# Fitting a minibinder to a charged face of a lipocalin-like protein

How do you grip a protein surface that is full of charge? Water already solvates those charges well, so a binder has to offer good partners in exchange while covering what greasy surface it can. Our target, a lipocalin-like domain-containing protein from Dyadobacter, poses this problem on a run of strands and loops where acids, lysines and hydrophobic side chains sit close together.

Target sequence: MSKNIKSFLVLLLWVQCLNGVCQTTDSSANYPLQGKWDVLSKVEVQKADGKLIDQDEELYKANEKFFDFSEIGSVTISQGFGKHTEKLPVLLKGNNLYIGKFKKEKIPYLIRYQGDVIKLAKTESRTKKGKTILKTEQVVLQKSKL

Starting 66-residue minibinder: MSEDDRERVRRRLRRLLRRSRDNPSPRIRRARRAVGVSYASFDEQVSDLSEEEMSLLWKAFIDIDI

The two are predicted to dock like this:
């Protein structure tokens, strides 16, 4: 039995399981991210060895940017007032939200739920010119009234 | 979309271009080259991008800025 046949069967099972999970195990009553969430704000801060080197703050207007989690396993991210849309894979593991193509070293967002608001936080580090650069990101979203 | 809203989109794209200047990913480099935006003059060049060209840039940035 060739590797291609085994890989193909595994891929088909993944697709069928994803479709089945989306159709049969999509427990919308218990999926805390279910629905459309307006992005209210995003703050990114970079520090080099504790010193602020960059800051990006955005407050969004109505309909400017939103995340749509209507399908389990993916998110549709709309920005530019609906002009730019991208669908990304998603994995929710407890309070860890993985968005985008999964790599073994992917850093998740930590989710905090506060009623109709969710807050996403992520901290990443990299080395630049012998210094440690810490990038923190905070995103605040509110459940849309659709 | 109002002109104010359109300018907000342009402003965000300019911010992302500035933040990627020092260490752009291969995907960002390819998208920037495909739409013809240079780091020397992107502030004005972004105003001239088509919706399709802006979408190419947004797609390249989504990996680092959701």
């Amino acid at each position: 039995m060739s590797k291609n046949i085994k890989s193909f069967l595994v891929l088909l099972l993944w697709v069928q399981c994803l479709n089945g999970v989306c159709q049969t195990t999509d427990s919308s009553a218990n999926y805390p991210l279910q629905g459309k969430w307006d992005v209210l704000s995003k703050v990114e801060v970079q520090k080099a060895d504790g010193k602020l080197i960059d800051q990006d703050e955005e407050l969004y207007k109505a309909n400017e940017k939103f995340f749509d989690f209507s399908e389990i396993g993916s998110v549709t991210i709309s920005q530019g007032f609906g002009k730019h849309t991208e669908k990304l894979p998603v994995l929710l593991k407890g309070n860890n939200l993985y968005i985008g193509k999964f790599k073994k070293e992917k850093i998740p967002y930590l989710i905090r739920y506060q009623g109709d608001v969710i807050k996403l936080a992520k901290t990443e580090s990299r080395t630049k010119k012998g210094k440690t650069i810490l990038k923190t990101e905070q995103v605040v979203l509110q459940k849309s009234k659709l | 979309m109002s002109e104010d809203d359109r300018e907000r989109v342009r402003r965000r794209l300019r911010r992302l271009l500035r933040r990627s200047r020092d260490n752009p990913s291969p995907r960002i480099r390819r998208a920037r080259r495909a739409v013809g935006v240079s780091y020397a003059s992107f502030d004005e060049q972004v105003s001239d991008l088509s919706e399709e060209e802006m979408s190419l840039l947004w797609k390249a940035f989504i990996d680092i800025d959701i």

All structures and binding effects here are model predictions, and experiments could show otherwise. Each step changes the best design so far, called the reference, and is compared with it. Changes are always in the binder.

## The tail and the interface helices

Step 1 is Ile66→Pro, at the binder's C-terminus, and its predicted effect on affinity is beneficial. Isoleucine lies against the target's Phe67, Ile77, Ile99 and Tyr109, with a backbone hydrogen bond to target Lys65. Proline keeps that bond but reaches only Ile99 and Tyr109, while binder Asp63 gains a hydrogen bond to the backbone of target Lys101. That new bond may offset the lost packing. This becomes the reference.

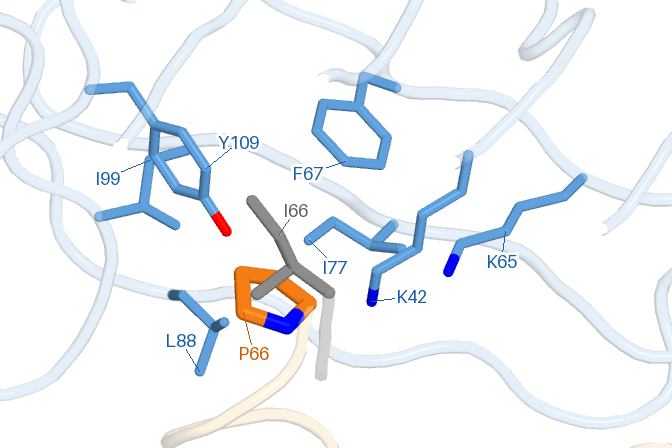
Ile66→Pro, with the old side chain gray, the new one orange, and target residues including Phe67, Ile77, Ile99 and Tyr109 blue. Dashes in these pictures mark polar contacts in a single prediction; the discussion ignores those that don't recur across predictions.

Step 2 models Arg19→Lys in helix 1 with Glu51→Gln in helix 4, and the pair appears to enhance binding. Lys19 keeps the salt bridge to target Glu44, though it sits near the positive Lys135. Gln51 still rests on target Lys83, trading a salt bridge there for a hydrogen bond to His84. Neither can be credited alone, and both are carried forward.

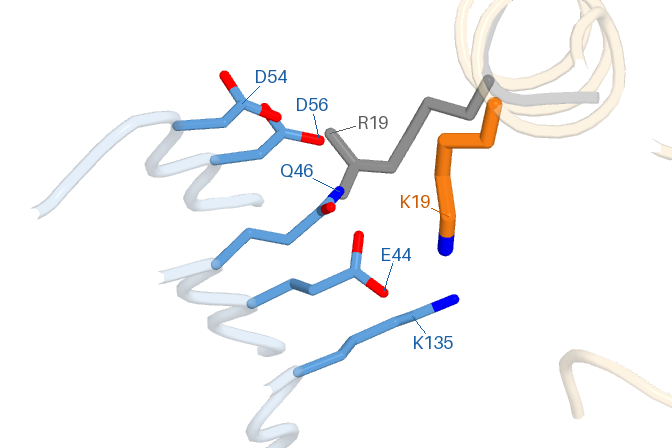
Arg19→Lys beside target Glu44, Asp56 and Lys135.

## Helix 1 and the acidic strands

Once step 3 introduces Arg15→Leu and Asp22→Gly, the predicted interaction weakens. Arg15 forms salt bridges with the target's Glu44, Asp56 and Glu58, whereas Asp22, in a loop, only grazes Lys128. Neither replacement holds a steady contact, and the binder sits differently. Losing a positive charge amid those acids is the likelier cause. The reference stays.

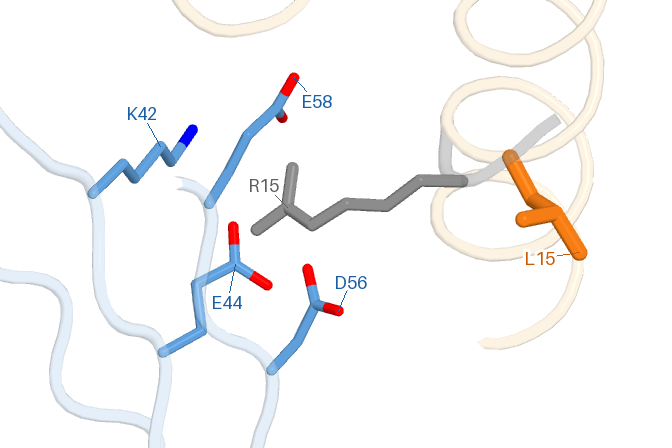
Arg15→Leu among target Lys42, Glu44, Asp56 and Glu58.

With Asp5→Met, Arg8→His and Lys19→Arg in step 4, the binder is expected to bind far less tightly. In the reference, these helix 1 positions form salt bridges with target Lys61, Glu64 and Glu44, respectively. Now the binder shifts position and none engages steadily. Neutral methionine and mostly uncharged histidine are poor salt-bridge partners, which may explain the shift, but the blame cannot be divided. All are dropped.

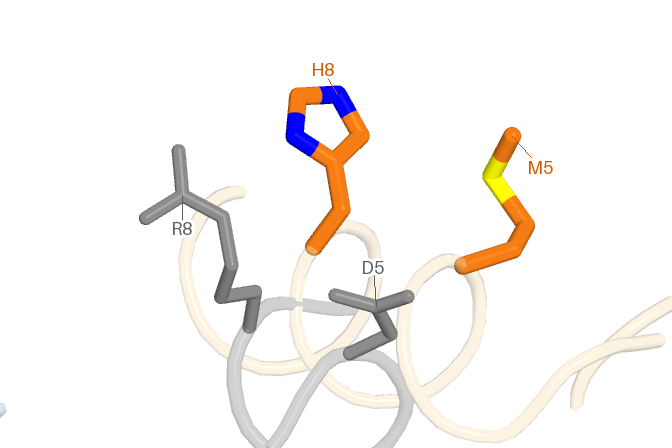
Arg8→His and Asp5→Met, with the old binder laid onto the new pose and no target residue close enough to draw.

## Helix 4 and the uncharged contacts

Step 5 brings Glu53→Gln, Trp58→Phe and Pro66→Ile, and the modeled binder now binds more readily. In helix 4, position 53 has no lasting target contact either way, and Phe58 lies against target Gln79 and His84 as tryptophan did. Ile66 recovers the target's Phe67 and Ile77. Binder Asp65 gains a salt bridge to target Lys65, while Asp63 loses its links to Lys101 and Lys106. The step does not separate these effects, and all three changes enter the reference.

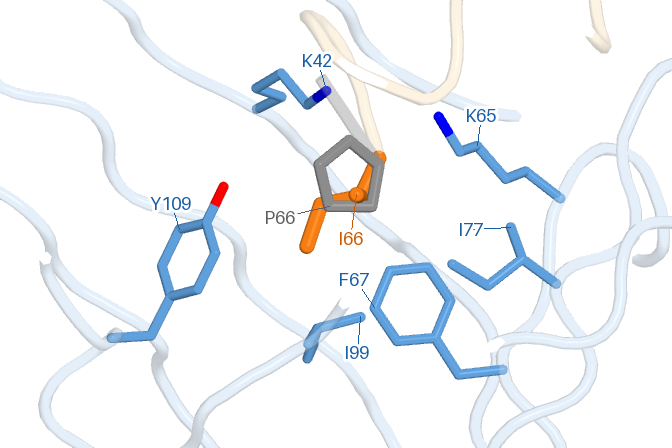
Pro66→Ile next to target Phe67, Ile77, Ile99 and Tyr109.

Step 6, Val9→Asp in helix 1, has a detrimental effect on predicted affinity. Valine nestles against the target loop at Gly80 and Phe81. Aspartate gives that up, and although it hydrogen-bonds to target His84, it lands near the negative Glu64. Swapping a greasy contact for charge repulsion plausibly accounts for the loss. Val9 stays.

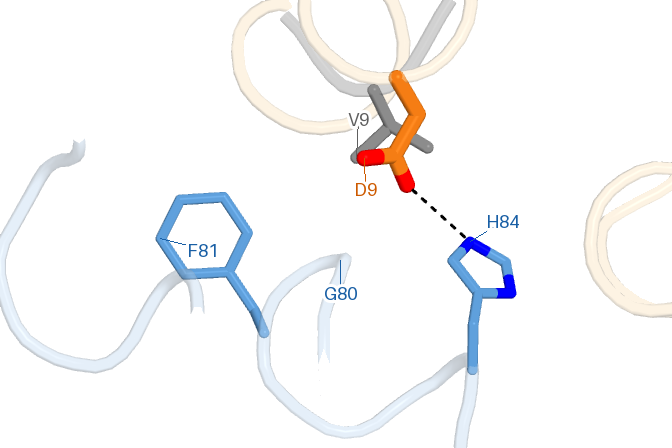
Val9→Asp near target Gly80, Phe81 and His84.

## Basic side chains along helix 1

Step 7 models Arg15→Lys, which appears to leave binding about the same. Lysine keeps the packing and salt bridges with target Asp56 and Glu58 but misses Glu44, and binder Arg11 picks up Glu58. Together with step 3, this suggests that positive charge matters more here than arginine's particular shape. The reference keeps Arg15.

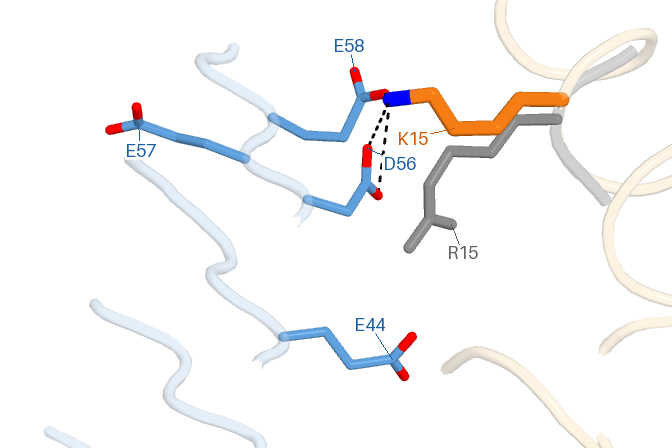
Arg15→Lys facing target Glu44, Asp56 and Glu58.

After Arg8→Lys in step 8, the computed interaction is essentially unaltered. Like arginine, lysine bonds to the backbone of target Leu59, leans on Lys61 and pairs with Glu64, and it also reaches Glu58. Binder Arg12 meanwhile leaves target Leu59, Tyr60 and Glu64 for Asp56. These flexible side chains seem able to trade acidic partners at little cost. Arg8 is retained.

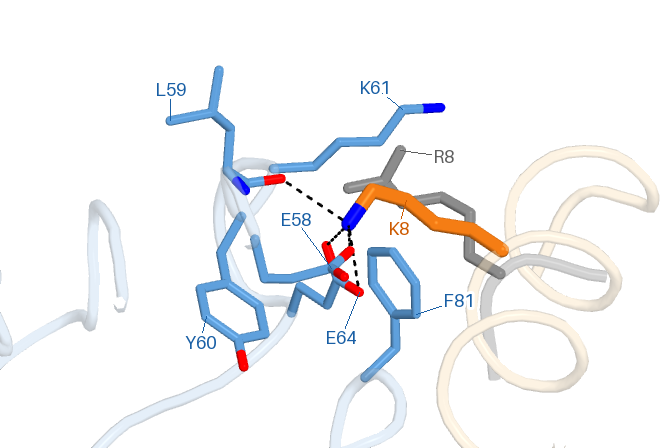
Arg8→Lys with target Glu58, Leu59, Lys61 and Glu64.

## Helix 1, helix 4 and the tail

With Lys19→Arg and Phe58→Trp in step 9, the binder is expected to bind much less tightly. Arg19 has the same target neighbors as lysine, Glu44 and Lys135. Trp58 keeps the old packing, adds target Gly80 and hydrogen-bonds to Gln79. Binder Arg12 moves from Leu59, Tyr60 and Glu64 toward the target's positive Lys42 and Lys65. That looks unfavorable, but the contacts do not clearly explain so large a drop. Neither change is kept.

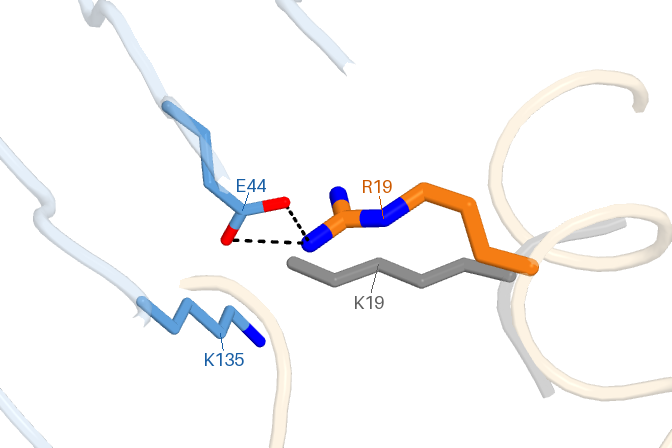
Lys19→Arg by target Glu44 and Lys135.

Step 10 applies Ile66→Pro to the current reference, and the modeled binder binds about as before. Proline keeps the backbone bond to target Lys65 but loses the hydrophobic packing. The benefit from step 1 does not recur, nor does the Asp63 bond, so proline's value seems to depend on context. Binder Arg12 also moves as in step 9, which argues against that movement alone causing the earlier drop. Ile66 stays.

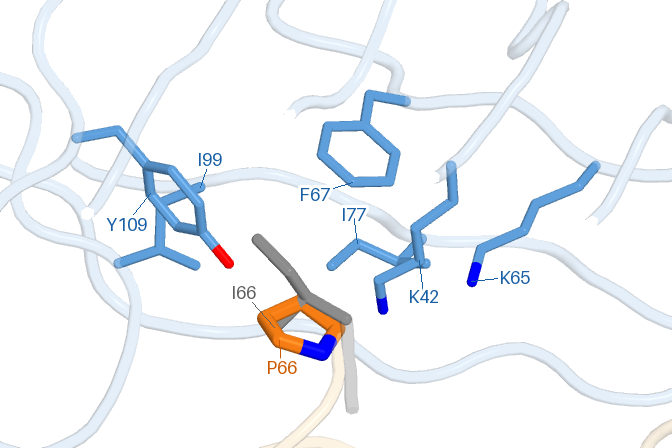
Ile66→Pro alongside target Lys65, Phe67, Ile77, Ile99 and Tyr109.

Step 11 is Gln51→Asp, with no real effect on affinity expected. Glutamine only brushes target Lys83 and His84 in this reference, while aspartate packs against Lys83 and forms a salt bridge with it. A charge pair at the edge of an interface may barely repay the water it displaces. Gln51 remains.

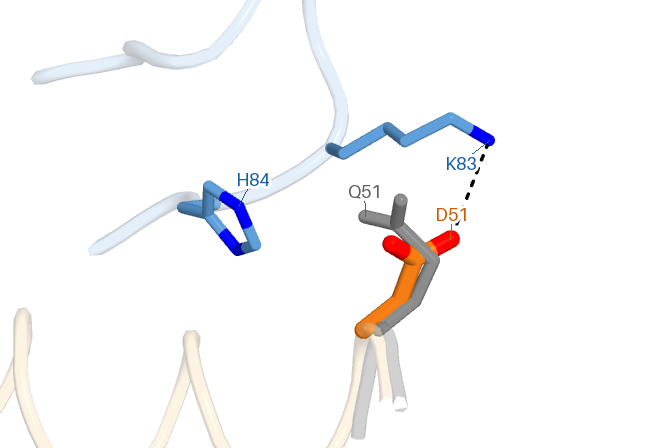
Gln51→Asp near target Lys83 and His84.

Step 12 models Arg15→Lys with Phe58→Trp, and this appears to impair binding. Lys15 again pairs with target Asp56 and Glu58, and Trp58 again spreads onto Gly80. Further along helix 4, Lys59 loses its packing on target Glu86, and Ile62 comes off Ile77. Since Arg15→Lys alone was neutral, tryptophan is the likely culprit, perhaps because its larger ring disturbs how the helix sits. The reference holds.

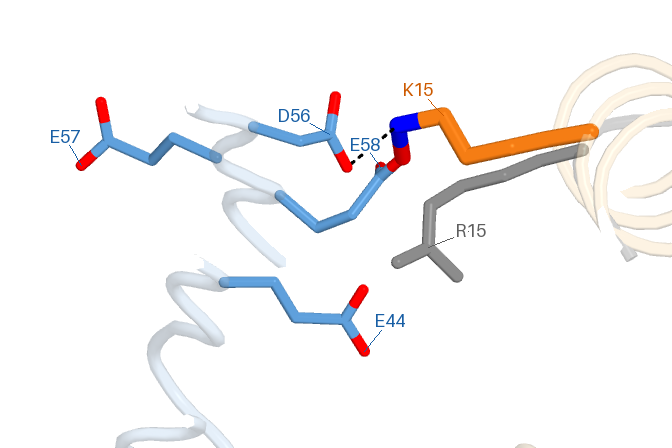
Arg15→Lys opposite target Glu44, Asp56 and Glu58.

Once step 13 introduces Val9→Ala, Lys19→Tyr and Ile66→Ala, the predicted interaction weakens sharply. No reliable binding arrangement emerges, so the new contacts are unknown. The changes shrink the side chains that cover target Phe81 and the patch around Ile99, and remove a charge that pairs with Glu44. The losses may compound, but none is isolated, and all are discarded.

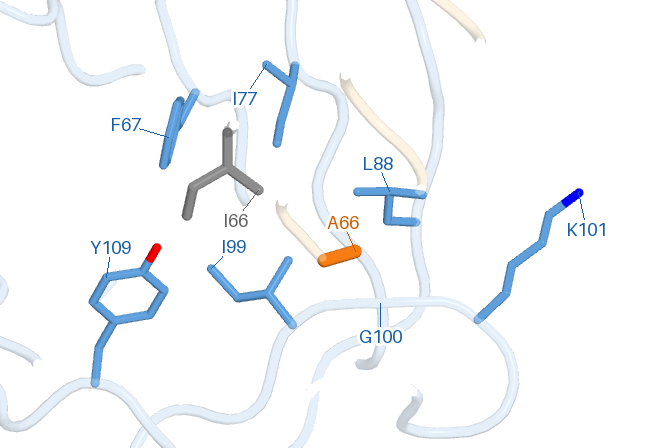
Ile66→Ala, with the variant laid onto the earlier design's pose near target Phe67, Ile77, Ile99 and Tyr109.

## The loops and the middle of helix 1

With the loop changes Asp22→Arg, Asp63→His and Asp65→Asn in step 14, the binder is expected to bind about as tightly. Position 22 stays clear of the target, and His63, previously unengaged, just skims Glu86 and Leu88. Asn65 replaces salt bridges to target Lys42 and Lys65 with a hydrogen bond to Lys42, so a neutral polar group may suffice there. The reference is unchanged.

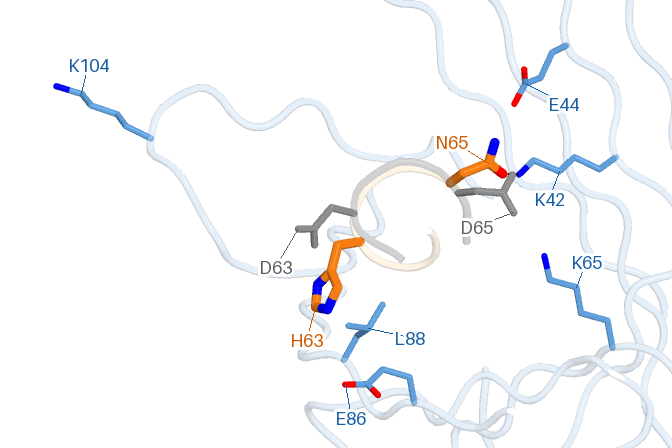
Asp65→Asn and Asp63→His near target Lys42, Lys65, Glu86 and Leu88.

Step 15 makes Arg12→Phe and Arg27→Leu, and the modeled binder binds less readily. Arg12 pairs with target Glu58 and Glu64, bonds to the Leu59 backbone and lies against Tyr60. Phenylalanine retains only packing on Glu58. In helix 2, position 27 loses just a glancing touch with target Glu86. Arg12 can switch partners harmlessly, as step 8 suggests, so losing its charge altogether is the more plausible cost. Both arginines stay.

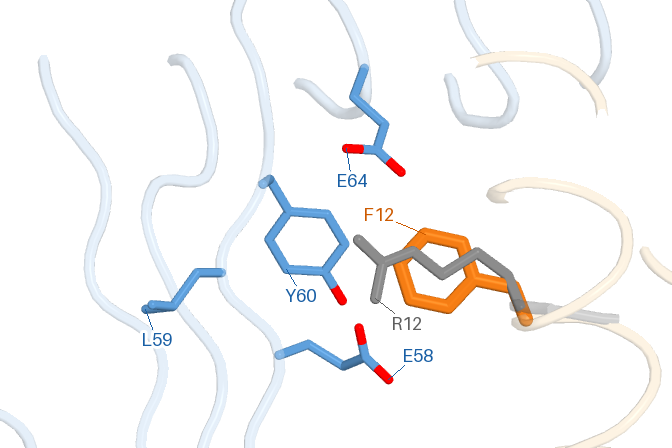
Arg12→Phe against target Glu58, Leu59, Tyr60 and Glu64.

Step 16 combines Gln45→Ala, Asp63→Arg and Ile66→Pro, with little effect on affinity expected. Position 45, in helix 3, stays off the target. Arg63 gains a salt bridge to target Glu86 and packs against it and Leu88, while Pro66 keeps its backbone bond but touches only Ile77 in the hydrophobic patch. Gains and losses may cancel, or both may be small. None is carried forward.

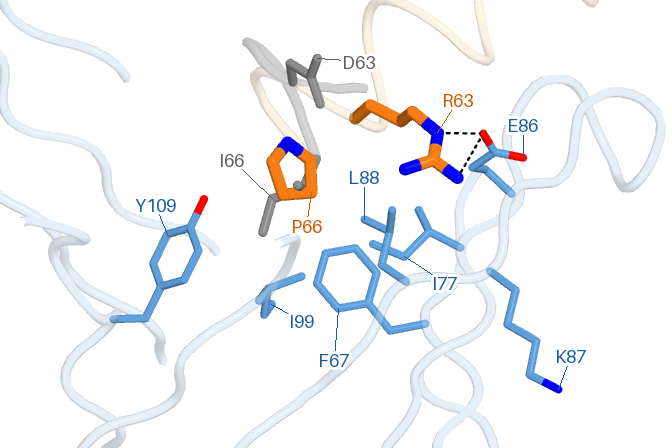
Ile66→Pro and Asp63→Arg with target Ile77, Glu86, Leu88 and Ile99.

## What this target wants

The best design is the reference from step 5. It differs from the start by Arg19→Lys, Glu51→Gln, Glu53→Gln and Trp58→Phe, and is predicted to bind far better, with a confidently modeled interface.

Final sequence: MSEDDRERVRRRLRRLLRKSRDNPSPRIRRARRAVGVSYASFDEQVSDLSQEQMSLLFKAFIDIDI

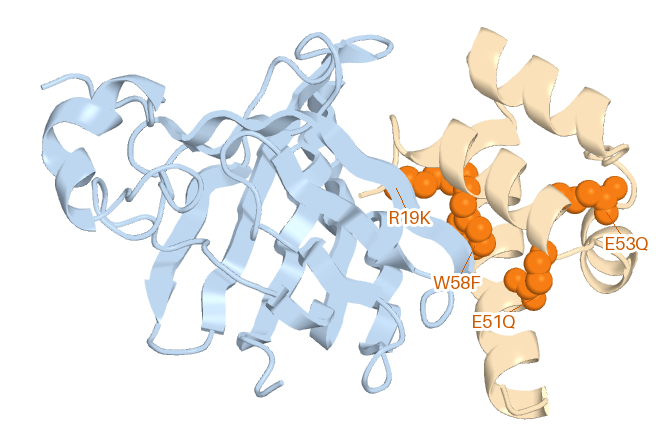
The whole final complex, with the target pale blue, the binder pale orange and side chains that differ from the start as orange spheres.

The predictions favor a positive stripe along helix 1, at binder positions 8, 12, 15 and 19, facing the target's Glu44, Asp56, Glu58 and Glu64. Arginine or lysine serves at 8 and 15. Lysine looks preferable at 19, though it was never tested alone. Binder Asp4 and Asp5 complement target Lys61, and a hydrophobic Val9 covers Gly80 and Phe81.

On helix 4, the models favor phenylalanine at 58 against target Gln79 and His84, flanked by Ser55 bonding to His84 and Ile62 packing on Ile77 and Leu88. The tail is more forgiving: 63 accepts varied side chains, 65 aspartate or asparagine, and 66 isoleucine or proline.

The changes to avoid, by these predictions, are an acid at 9, uncharged replacements in the positive stripe and probably tryptophan at 58, with the last two inferred from combined changes. Extra salt bridges at the edges bring no clear predicted gain.